# A three-helix minibinder for adenine phosphoribosyltransferase

The starting design is a 74-residue minibinder that lies against a bacterial adenine phosphoribosyltransferase, with all three of its helices making contact.

Target sequence: MNLKDYIREVPDYPKKDVSFKDITPLISNINAFKFCLDRMSYLINSIEKKVEYFASIDARGFIFGSALSDRLNIPNILIRKKGKLPPPVLSQNYNLEYGTSEIQVSKLTIPKEKNILIIDDLIASGGSAEASSILMESAGNNVLGICVGIKLSYLNPEKVFKKEIYSVCNY

Starting binder sequence: SEFKERMIAHLARVQELDEQVQNGEITIAEFERLFEETLQKVHDDIDANGGEPTQGIIILFFELMDIREDVLAQ

In silico complex, binder last:
Amino acid sequence: MNLKDYIREVPDYPKKDVSFKDITPLISNINAFKFCLDRMSYLINSIEKKVEYFASIDARGFIFGSALSDRLNIPNILIRKKGKLPPPVLSQNYNLEYGTSEIQVSKLTIPKEKNILIIDDLIASGGSAEASSILMESAGNNVLGICVGIKLSYLNPEKVFKKEIYSVCNY
Amino acid sequence: SEFKERMIAHLARVQELDEQVQNGEITIAEFERLFEETLQKVHDDIDANGGEPTQGIIILFFELMDIREDVLAQ
């Protein structure tokens, strides 16, 4: 199975020279989705240190993180955009060339002294991954890296996110 | 620069629209309409600035679309 056949590439969307990656066909095909999860599970099981918690990034990361949590029997933490979690929260900003964004985690659910793997559908600039890593580490955890279905290598996420990036599909 | 300030303002506008949906101040349908208006302004400002999307602009588009997808998933 070639998983890229289930990732819709939308050239010149929303603007010329932008190639948007749409995961809708991947998620809506049960065999493709299961295969993607099998590949992510393989990558996760290859990590030398035991993964004790997933931290899933809002909102499409929740799809993958919840499915992997059930498969691998690993609890999952939600990282959400500003204002979507009831207080008390921990917050972290990350910078874009044209502004900032903010992510949050619940103070009530974040563990301490655990090995955490961040989960998302896709990594682009690495900004949200780095902010998520800072949040988890600020509570006293060890971030092992991020596991994603899709890595946009042409945006060079390694410039921003310095921990390991485990990816099924690379663009 | 004026271009950079306008792009920052466009991202801030979309983030505000997301907050307004979350607070019940506007509907998802109203968000879609206002998002499309803002996206059109982004297109127009890029065209006025020479038309070439840099890596920073590409990343901005991914951030904007990520916000839109999160709102539509509610």
């Amino acid at each position: 199975m070639n998983l890229k056949d289930y990732i819709r590439e939308v050239p010149d969307y929303p603007k010329k020279d932008v190639s948007f990656k749409d995961i809708t066909p991947l998620i809506s095909n049960i065999n493709a989705f299961k295969f993607c999860l099998d590949r992510m599970s393989y990558l996760i099981n290859s990590i030398e240190k035991k993964v004790e918690y997933f931290a899933s990034i809002d909102a499409r990361g929740f799809i993958f993180g919840s499915a992997l949590s059930d498969r691998l029997n690993i609890p999952n933490i939600l990282i959400r955009k500003k204002g979507k979690l009831p207080p008390p929260v921990l917050s972290q900003n990350y910078n874009l060339e044209y502004g900032t964004s903010e992510i949050q985690v619940s103070k009530l659910t974040i563990p301490k002294e655990k090995n955490i793997l961040i989960i998302d559908d896709l990594i682009a600039s690495g900004g949200s991954a780095e902010a998520s890593s800072i949040l988890m580490e600020s509570a006293g955890n060890n971030v092992l890296g991020i596991c994603v279905g899709i890595k946009l290598s042409y945006l060079n996420p390694e410039k921003v996110f310095k921990k390991e990036i485990y990816s099924v599909c690379n663009y | 620069s004026e271009f950079k300030e306008r792009m920052i303002a466009h991202l801030a506008r979309v983030q505000e629209l997301d907050e307004q949906v979350q607070n019940g101040e506007i509907t998802i349908a109203e968000f879609e309409r206002l998002f499309e208006e803002t996206l059109q302004k982004v297109h127009d400002d890029i065209d006025a600035n020479g038309g070439e999307p840099t890596q920073g602009i590409i990343i901005l588009f991914f951030e904007l679309m990520d916000i839109r997808e999160d709102v539509l998933a509610q």

Helix 1 runs past the target's Y98 to S101, and helix 2 meets the loop carrying the target's P14 and K15. Helix 3 has the broadest footprint, stretching from the target's L155 across F20 to K81. All structures and outcomes here come from computer prediction, not measurement, so real binding may differ.

Every change is made in the binder, and each trial is compared with the running best, initially the starting design.

## Helix 3 and the helix 2 contact with K15

Trial 1: What does Q55P+F62Y do to the starting design?

Result: Predicted affinity is higher, and this pair is carried forward as the running best. Y62 keeps the old phenylalanine's contacts with the target's F20 and L152, reaches target L122, and hydrogen bonds to the backbone of target K21. Tyrosine plausibly suits a hydrophobic site with a polar backbone group at its edge. P55 gives up glutamine's hydrogen bond to the backbone of target L155 and only grazes that residue, though proline may steady the start of helix 3. Neither change can be credited alone.

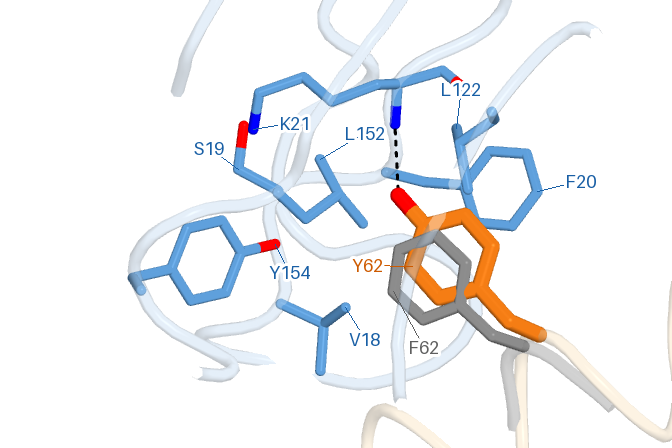
F62Y near target F20, K21, L122 and L152, with the old side chain in gray, the new one in orange and target residues in blue. Throughout, dashed lines are the polar contacts of just the one model drawn; the text counts only contacts that most of the models share.

Trial 2: How does I46T fare in helix 2?

Result: Computed binding is about the same, so the change is not kept. Threonine rests against the target's K15 as isoleucine does, suggesting that this contact tolerates a smaller, more polar side chain.

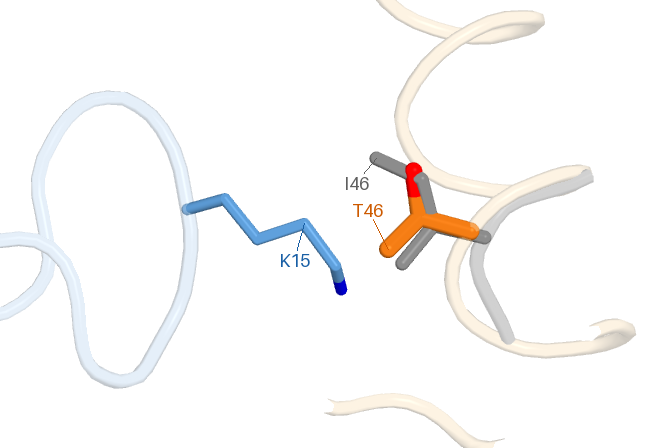
I46T beside target K15.

Trial 3: And I46V at the same position?

Result: Predicted affinity is essentially unchanged, and I46 stays. Valine also holds the contact with target K15. All three residues branch close to the backbone, and isoleucine's extra carbon seems to add little.

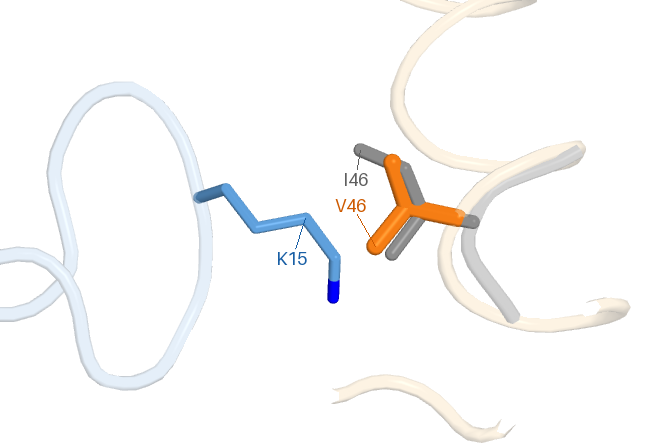
I46V beside target K15.

## The Y94 to S101 segment and neighbouring patches

Trial 4: What follows from K4Q+E63R?

Result: Computed binding goes down, and the pair is dropped. In helix 1, Q4 lies against the target's Y98 as lysine does. In helix 3, R63 keeps the contacts with target L96 and S101 but trades glutamate's hydrogen bond to target Y94 for one to the backbone of target T100. The binder's Q15 also loses its bond to target S101. The longer, oppositely charged arginine may upset this polar network, although K4Q could contribute.

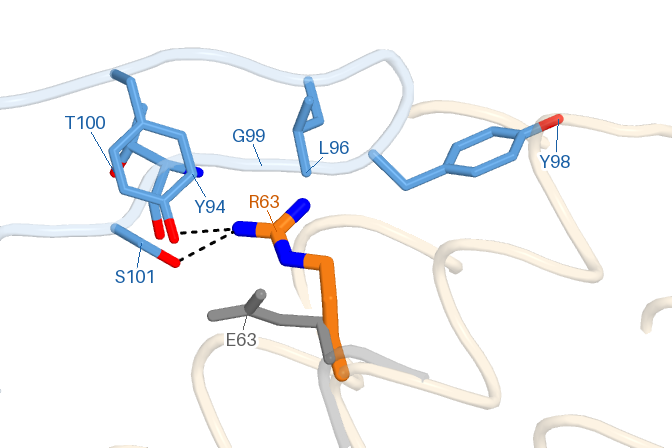
E63R among target Y94, L96, T100 and S101.

Trial 5: What is the effect of I8R+I58Y?

Result: Predicted affinity is much lower, so the running best stands. R8 still meets the target's Y98. Y58 retains the contact with target L155, adds one with target V18 and hydrogen bonds to the backbone of target D17. Elsewhere, the binder's E69 loses its salt bridge to target R60. These contacts do not readily explain so large a drop; a buried charge or a crowded ring is possible, but the two changes are not separated.

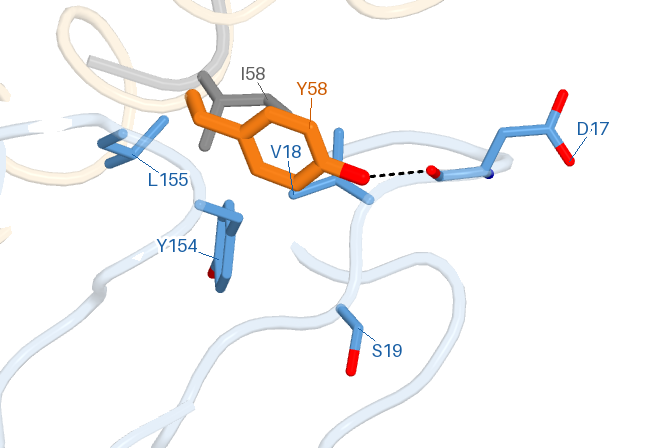
I58Y near target D17, V18 and L155.

Trial 6: Where does D70G, late in helix 3, leave the design?

Result: Computed binding holds about level, and D70 is retained. In the running best, this aspartate forms salt bridges with the target's R80 and K84 and touches target K81, but also sits near the negative charge of target D58. Glycine leaves only a backbone hydrogen bond to K84, while the binder's E63 gains a salt bridge to target K81. Lost attraction and relieved repulsion may roughly cancel.

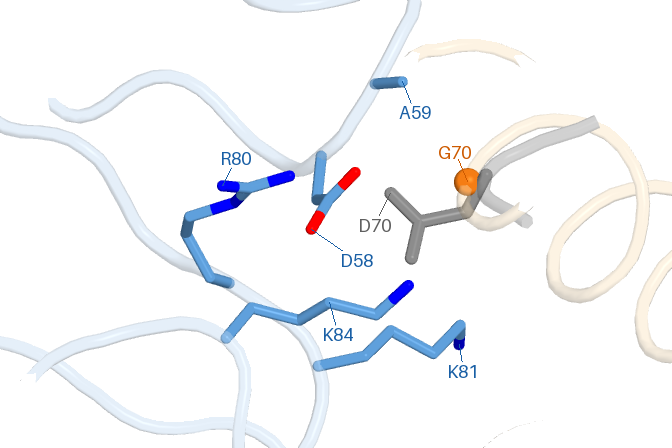
D70G among target D58, R80, K81 and K84.

Trial 7: How does the binder respond to L11K+F61L?

Result: There is no clear shift in predicted affinity, and neither change is adopted. K11 in helix 1 keeps leucine's contact with the target's G99 and hydrogen bonds to target S101, while the binder's Q15 loses its bond there. L61 in helix 3 still touches target P14 but no longer reaches target K15 or V18. Either both changes are mild or one offsets the other.

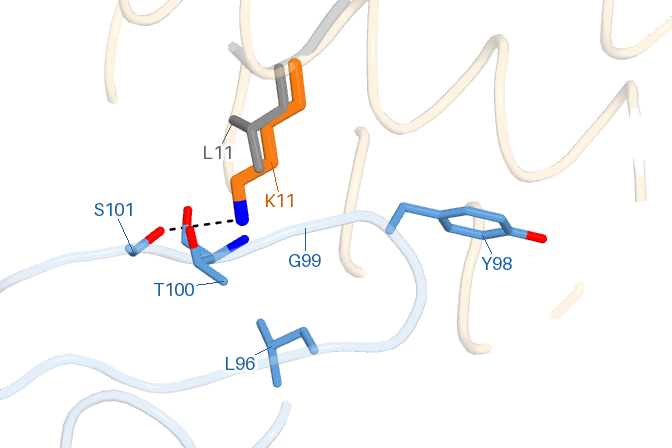
L11K near target G99 and S101.

Trial 8: What comes of M7E+I8A in helix 1?

Result: Predicted affinity is lower, and the pair is set aside. Both original side chains lie against the target's Y98. E7 keeps that contact but puts a charge beside the ring, while A8 merely brushes target Y98 and G99. A poorer hydrophobic covering for the tyrosine is a reasonable explanation, with neither change singled out.

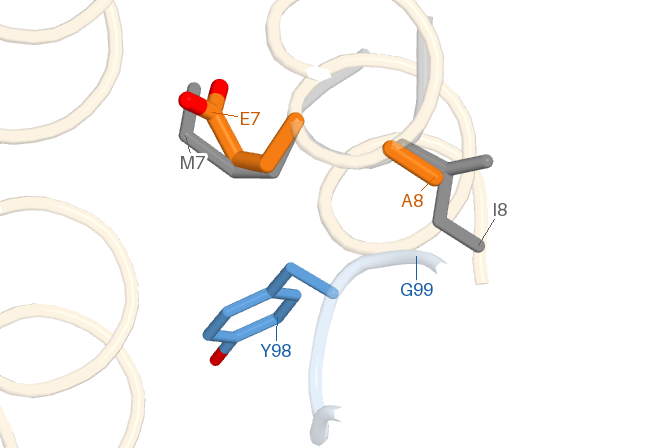
M7E+I8A beside target Y98 and G99.

## The F20 patch and the ends of helix 3

Trial 9: What happens with Y62W+M65E?

Result: Computed binding goes down, leaving the running best in place. Tryptophan preserves the contacts with the target's F20, L122 and L152 but lacks tyrosine's hydrogen bond to the backbone of target K21. E65 stays against F20, loses methionine's contact with target P14 and brings a charge to a nonpolar patch. The binder's D66 also loses its salt bridge to target K81, though E63 gains one. Either change could be responsible.

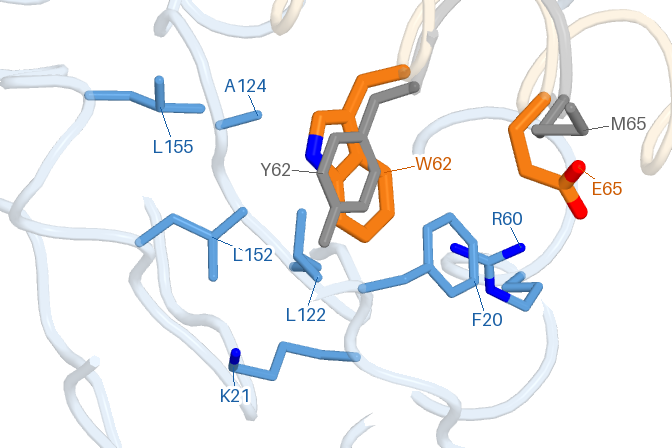
Y62W+M65E near target F20, K21, L122 and L152.

Trial 10: What does P55G+Q74W bring?

Result: The pair gives lower predicted affinity and is not kept. G55, like proline, scarcely reaches the target's L155. At the binder's C-terminus, W74 replaces a glancing contact with target K84 by settling against target A59 and the target's own F62. The binder's E52 also comes near the like-charged target D17. That repulsion, or glycine loosening the start of helix 3, might outweigh the added contact, but the cause is uncertain.

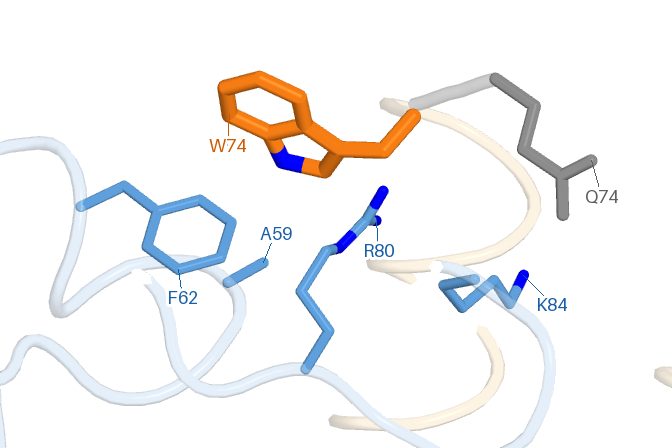
Q74W near target A59, F62 and K84.

Trial 11: How does M65L compare with the running best?

Result: Computed binding is about unchanged, and M65 remains. Leucine touches the target's P14 and F20 just as methionine does. Read alongside the pair containing M65E, this is consistent with a position that suits a medium-sized hydrophobic side chain.

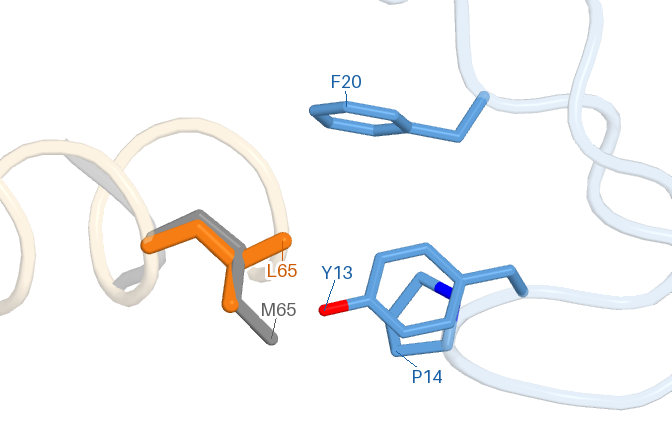
M65L near target P14 and F20.

## The P14–K15 loop and the R80–K84 cluster

Trial 12: What does H43N do in helix 2?

Result: Computed binding goes up, and H43N joins the running best. Asparagine makes the same contacts as histidine, hydrogen bonding to the backbone of the target's P14 and lying against target K15. The differences are elsewhere: the binder's L39, E63 and I67 come against target P14, Y94 and K81 respectively, while E69 loses its salt bridge to target R60. The smaller amide may let the binder seat more closely, though similar shifts also occur in trials with no predicted gain.

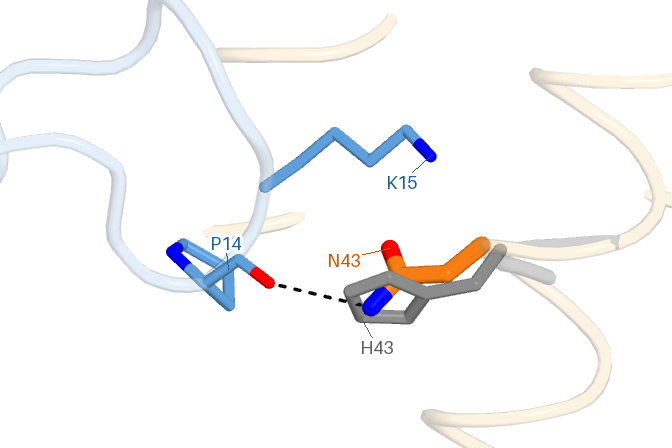
H43N beside target P14 and K15.

Trial 13: What is the outcome of D70F?

Result: Predicted affinity is lower, so D70 stays. Phenylalanine lies against the target's D58, A59 and K81 but cannot form the salt bridges to target R80 and K84. Since glycine loses those bridges with little effect, the likelier problem is a bulky nonpolar ring among charged groups.

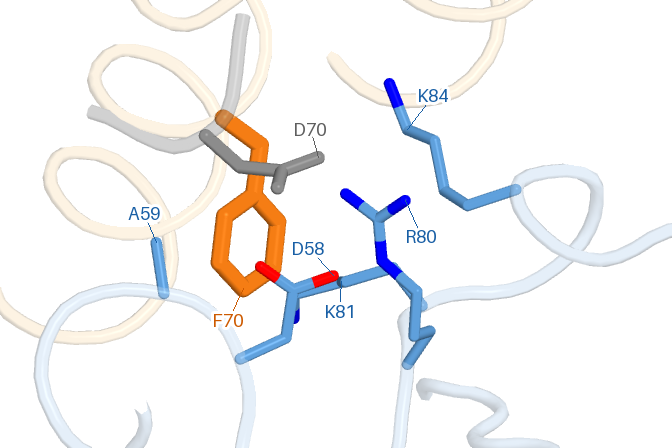
D70F among target D58, A59, R80, K81 and K84.

Trial 14: How does helix 2 take N43W+D47W?

Result: Computed binding goes down sharply, and the pair is discarded. W43 touches the target's P14 but loses the backbone hydrogen bond and the contact with target K15. W47 gives up aspartate's salt bridge to K15 and finds no lasting partner. The binder's L39, I46 and P53 also lose contacts with this loop, suggesting that the large rings together push it away.

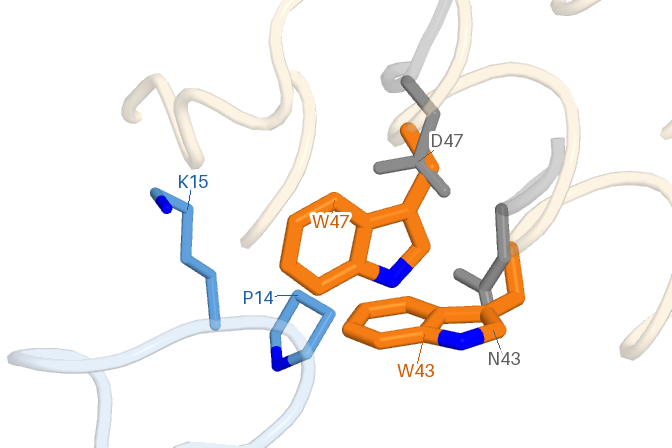
N43W+D47W near target P14 and K15.

## The S101 region and the K15 side chain

Trial 15: What does E63P do in the middle of helix 3?

Result: Predicted affinity is far lower, and E63 is retained. Proline keeps the contact with the target's L96 but loses the hydrogen bonds to target Y94 and S101. Further along, the binder's I67 and D70 lose touch with target K81. Proline cannot donate a helical backbone hydrogen bond, so it probably distorts the helix as well as removing polar contacts.

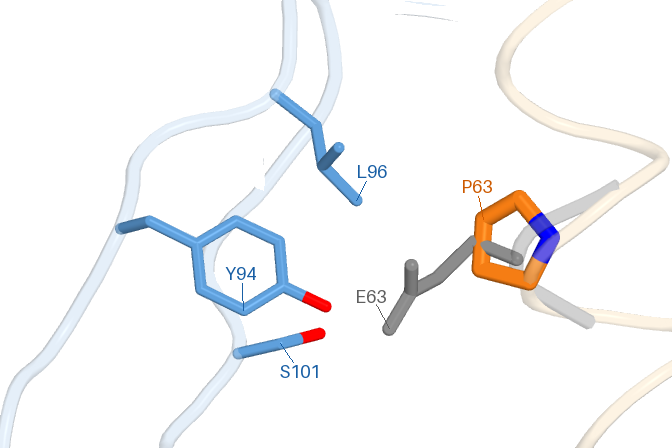
E63P among target Y94, L96 and S101.

Trial 16: What about D47Y on its own?

Result: Computed binding goes down, so the aspartate stays. The salt bridge to the target's K15 disappears, tyrosine makes no consistent contact with the target, and the other contacts hold. This points to the charge pair itself as useful, which fits the drop with N43W+D47W too.

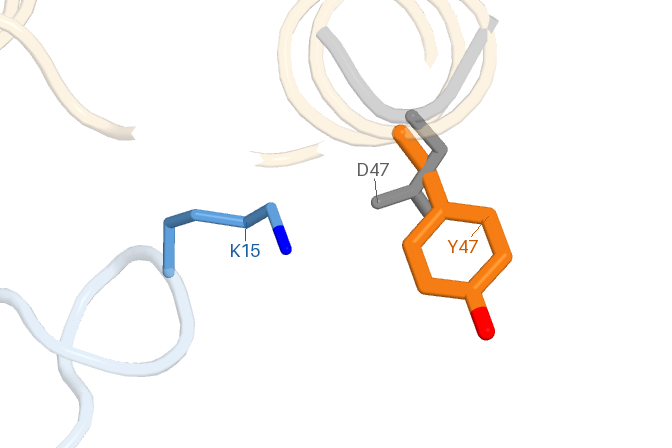
D47Y near target K15.

Trial 17: What is the effect of L11A+I57L?

Result: Predicted affinity is lower, and the running best is unchanged. A11 loses leucine's contact with the target's G99 and only skims target Y98, while L57 meets Y98 as isoleucine does. The binder's Q15 and E63 both lose their hydrogen bonds to target S101. Given that the pair containing L11K is tolerated, position 11 may need length to support this region, although I57L is not ruled out.

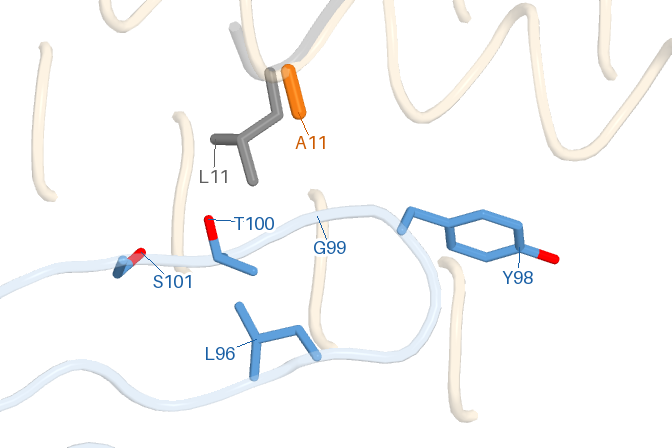
L11A near target Y98, G99 and S101.

## What this target wants from a binder

The best design overall carries Q55P+F62Y+H43N. Its predicted affinity is much higher than the starting design's, and its interface is modelled with confidence.

Final binder sequence: SEFKERMIAHLARVQELDEQVQNGEITIAEFERLFEETLQKVNDDIDANGGEPTPGIIILFYELMDIREDVLAQ

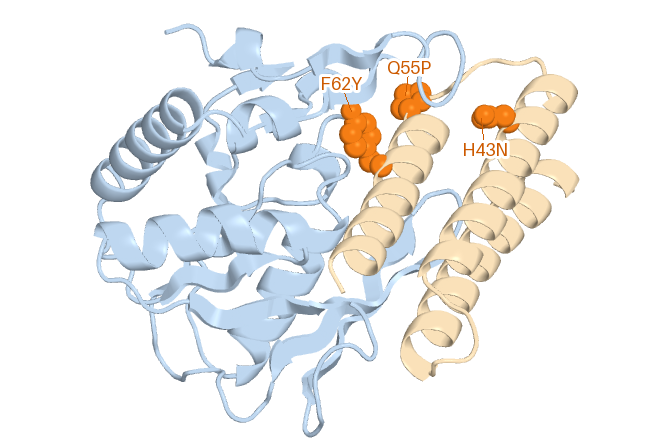
The whole final complex, with the target in pale blue, the binder in pale orange and the side chains that differ from the start as orange spheres.

On helix 3, the predictions favor tyrosine at 62, which meets the target's hydrophobic F20, L122 and L152 while bonding to the backbone of target K21. Its benefit is seen only together with proline at 55. They also favor glutamate at 63, facing target Y94 and S101, and methionine or leucine at 65, against target P14 and F20.

On helix 2, they favor a compact hydrogen-bond donor at 43, with asparagine ahead of histidine, and aspartate at 47 to pair with target K15. Position 46 accepts isoleucine, valine or threonine.

Around the target's Y98 and G99, the predictions lean toward keeping the binder's hydrophobic M7 and I8 and a long side chain at 11. This evidence, like that for keeping I58, comes from paired changes.

The predictions argue against proline at 63, large rings at 43 and 47, and phenylalanine at 70, where aspartate and glycine do about equally well. Extra contacts alone are a poor guide: the designs with Y58 or W74 touch more of the target at those positions, yet have lower predicted affinity.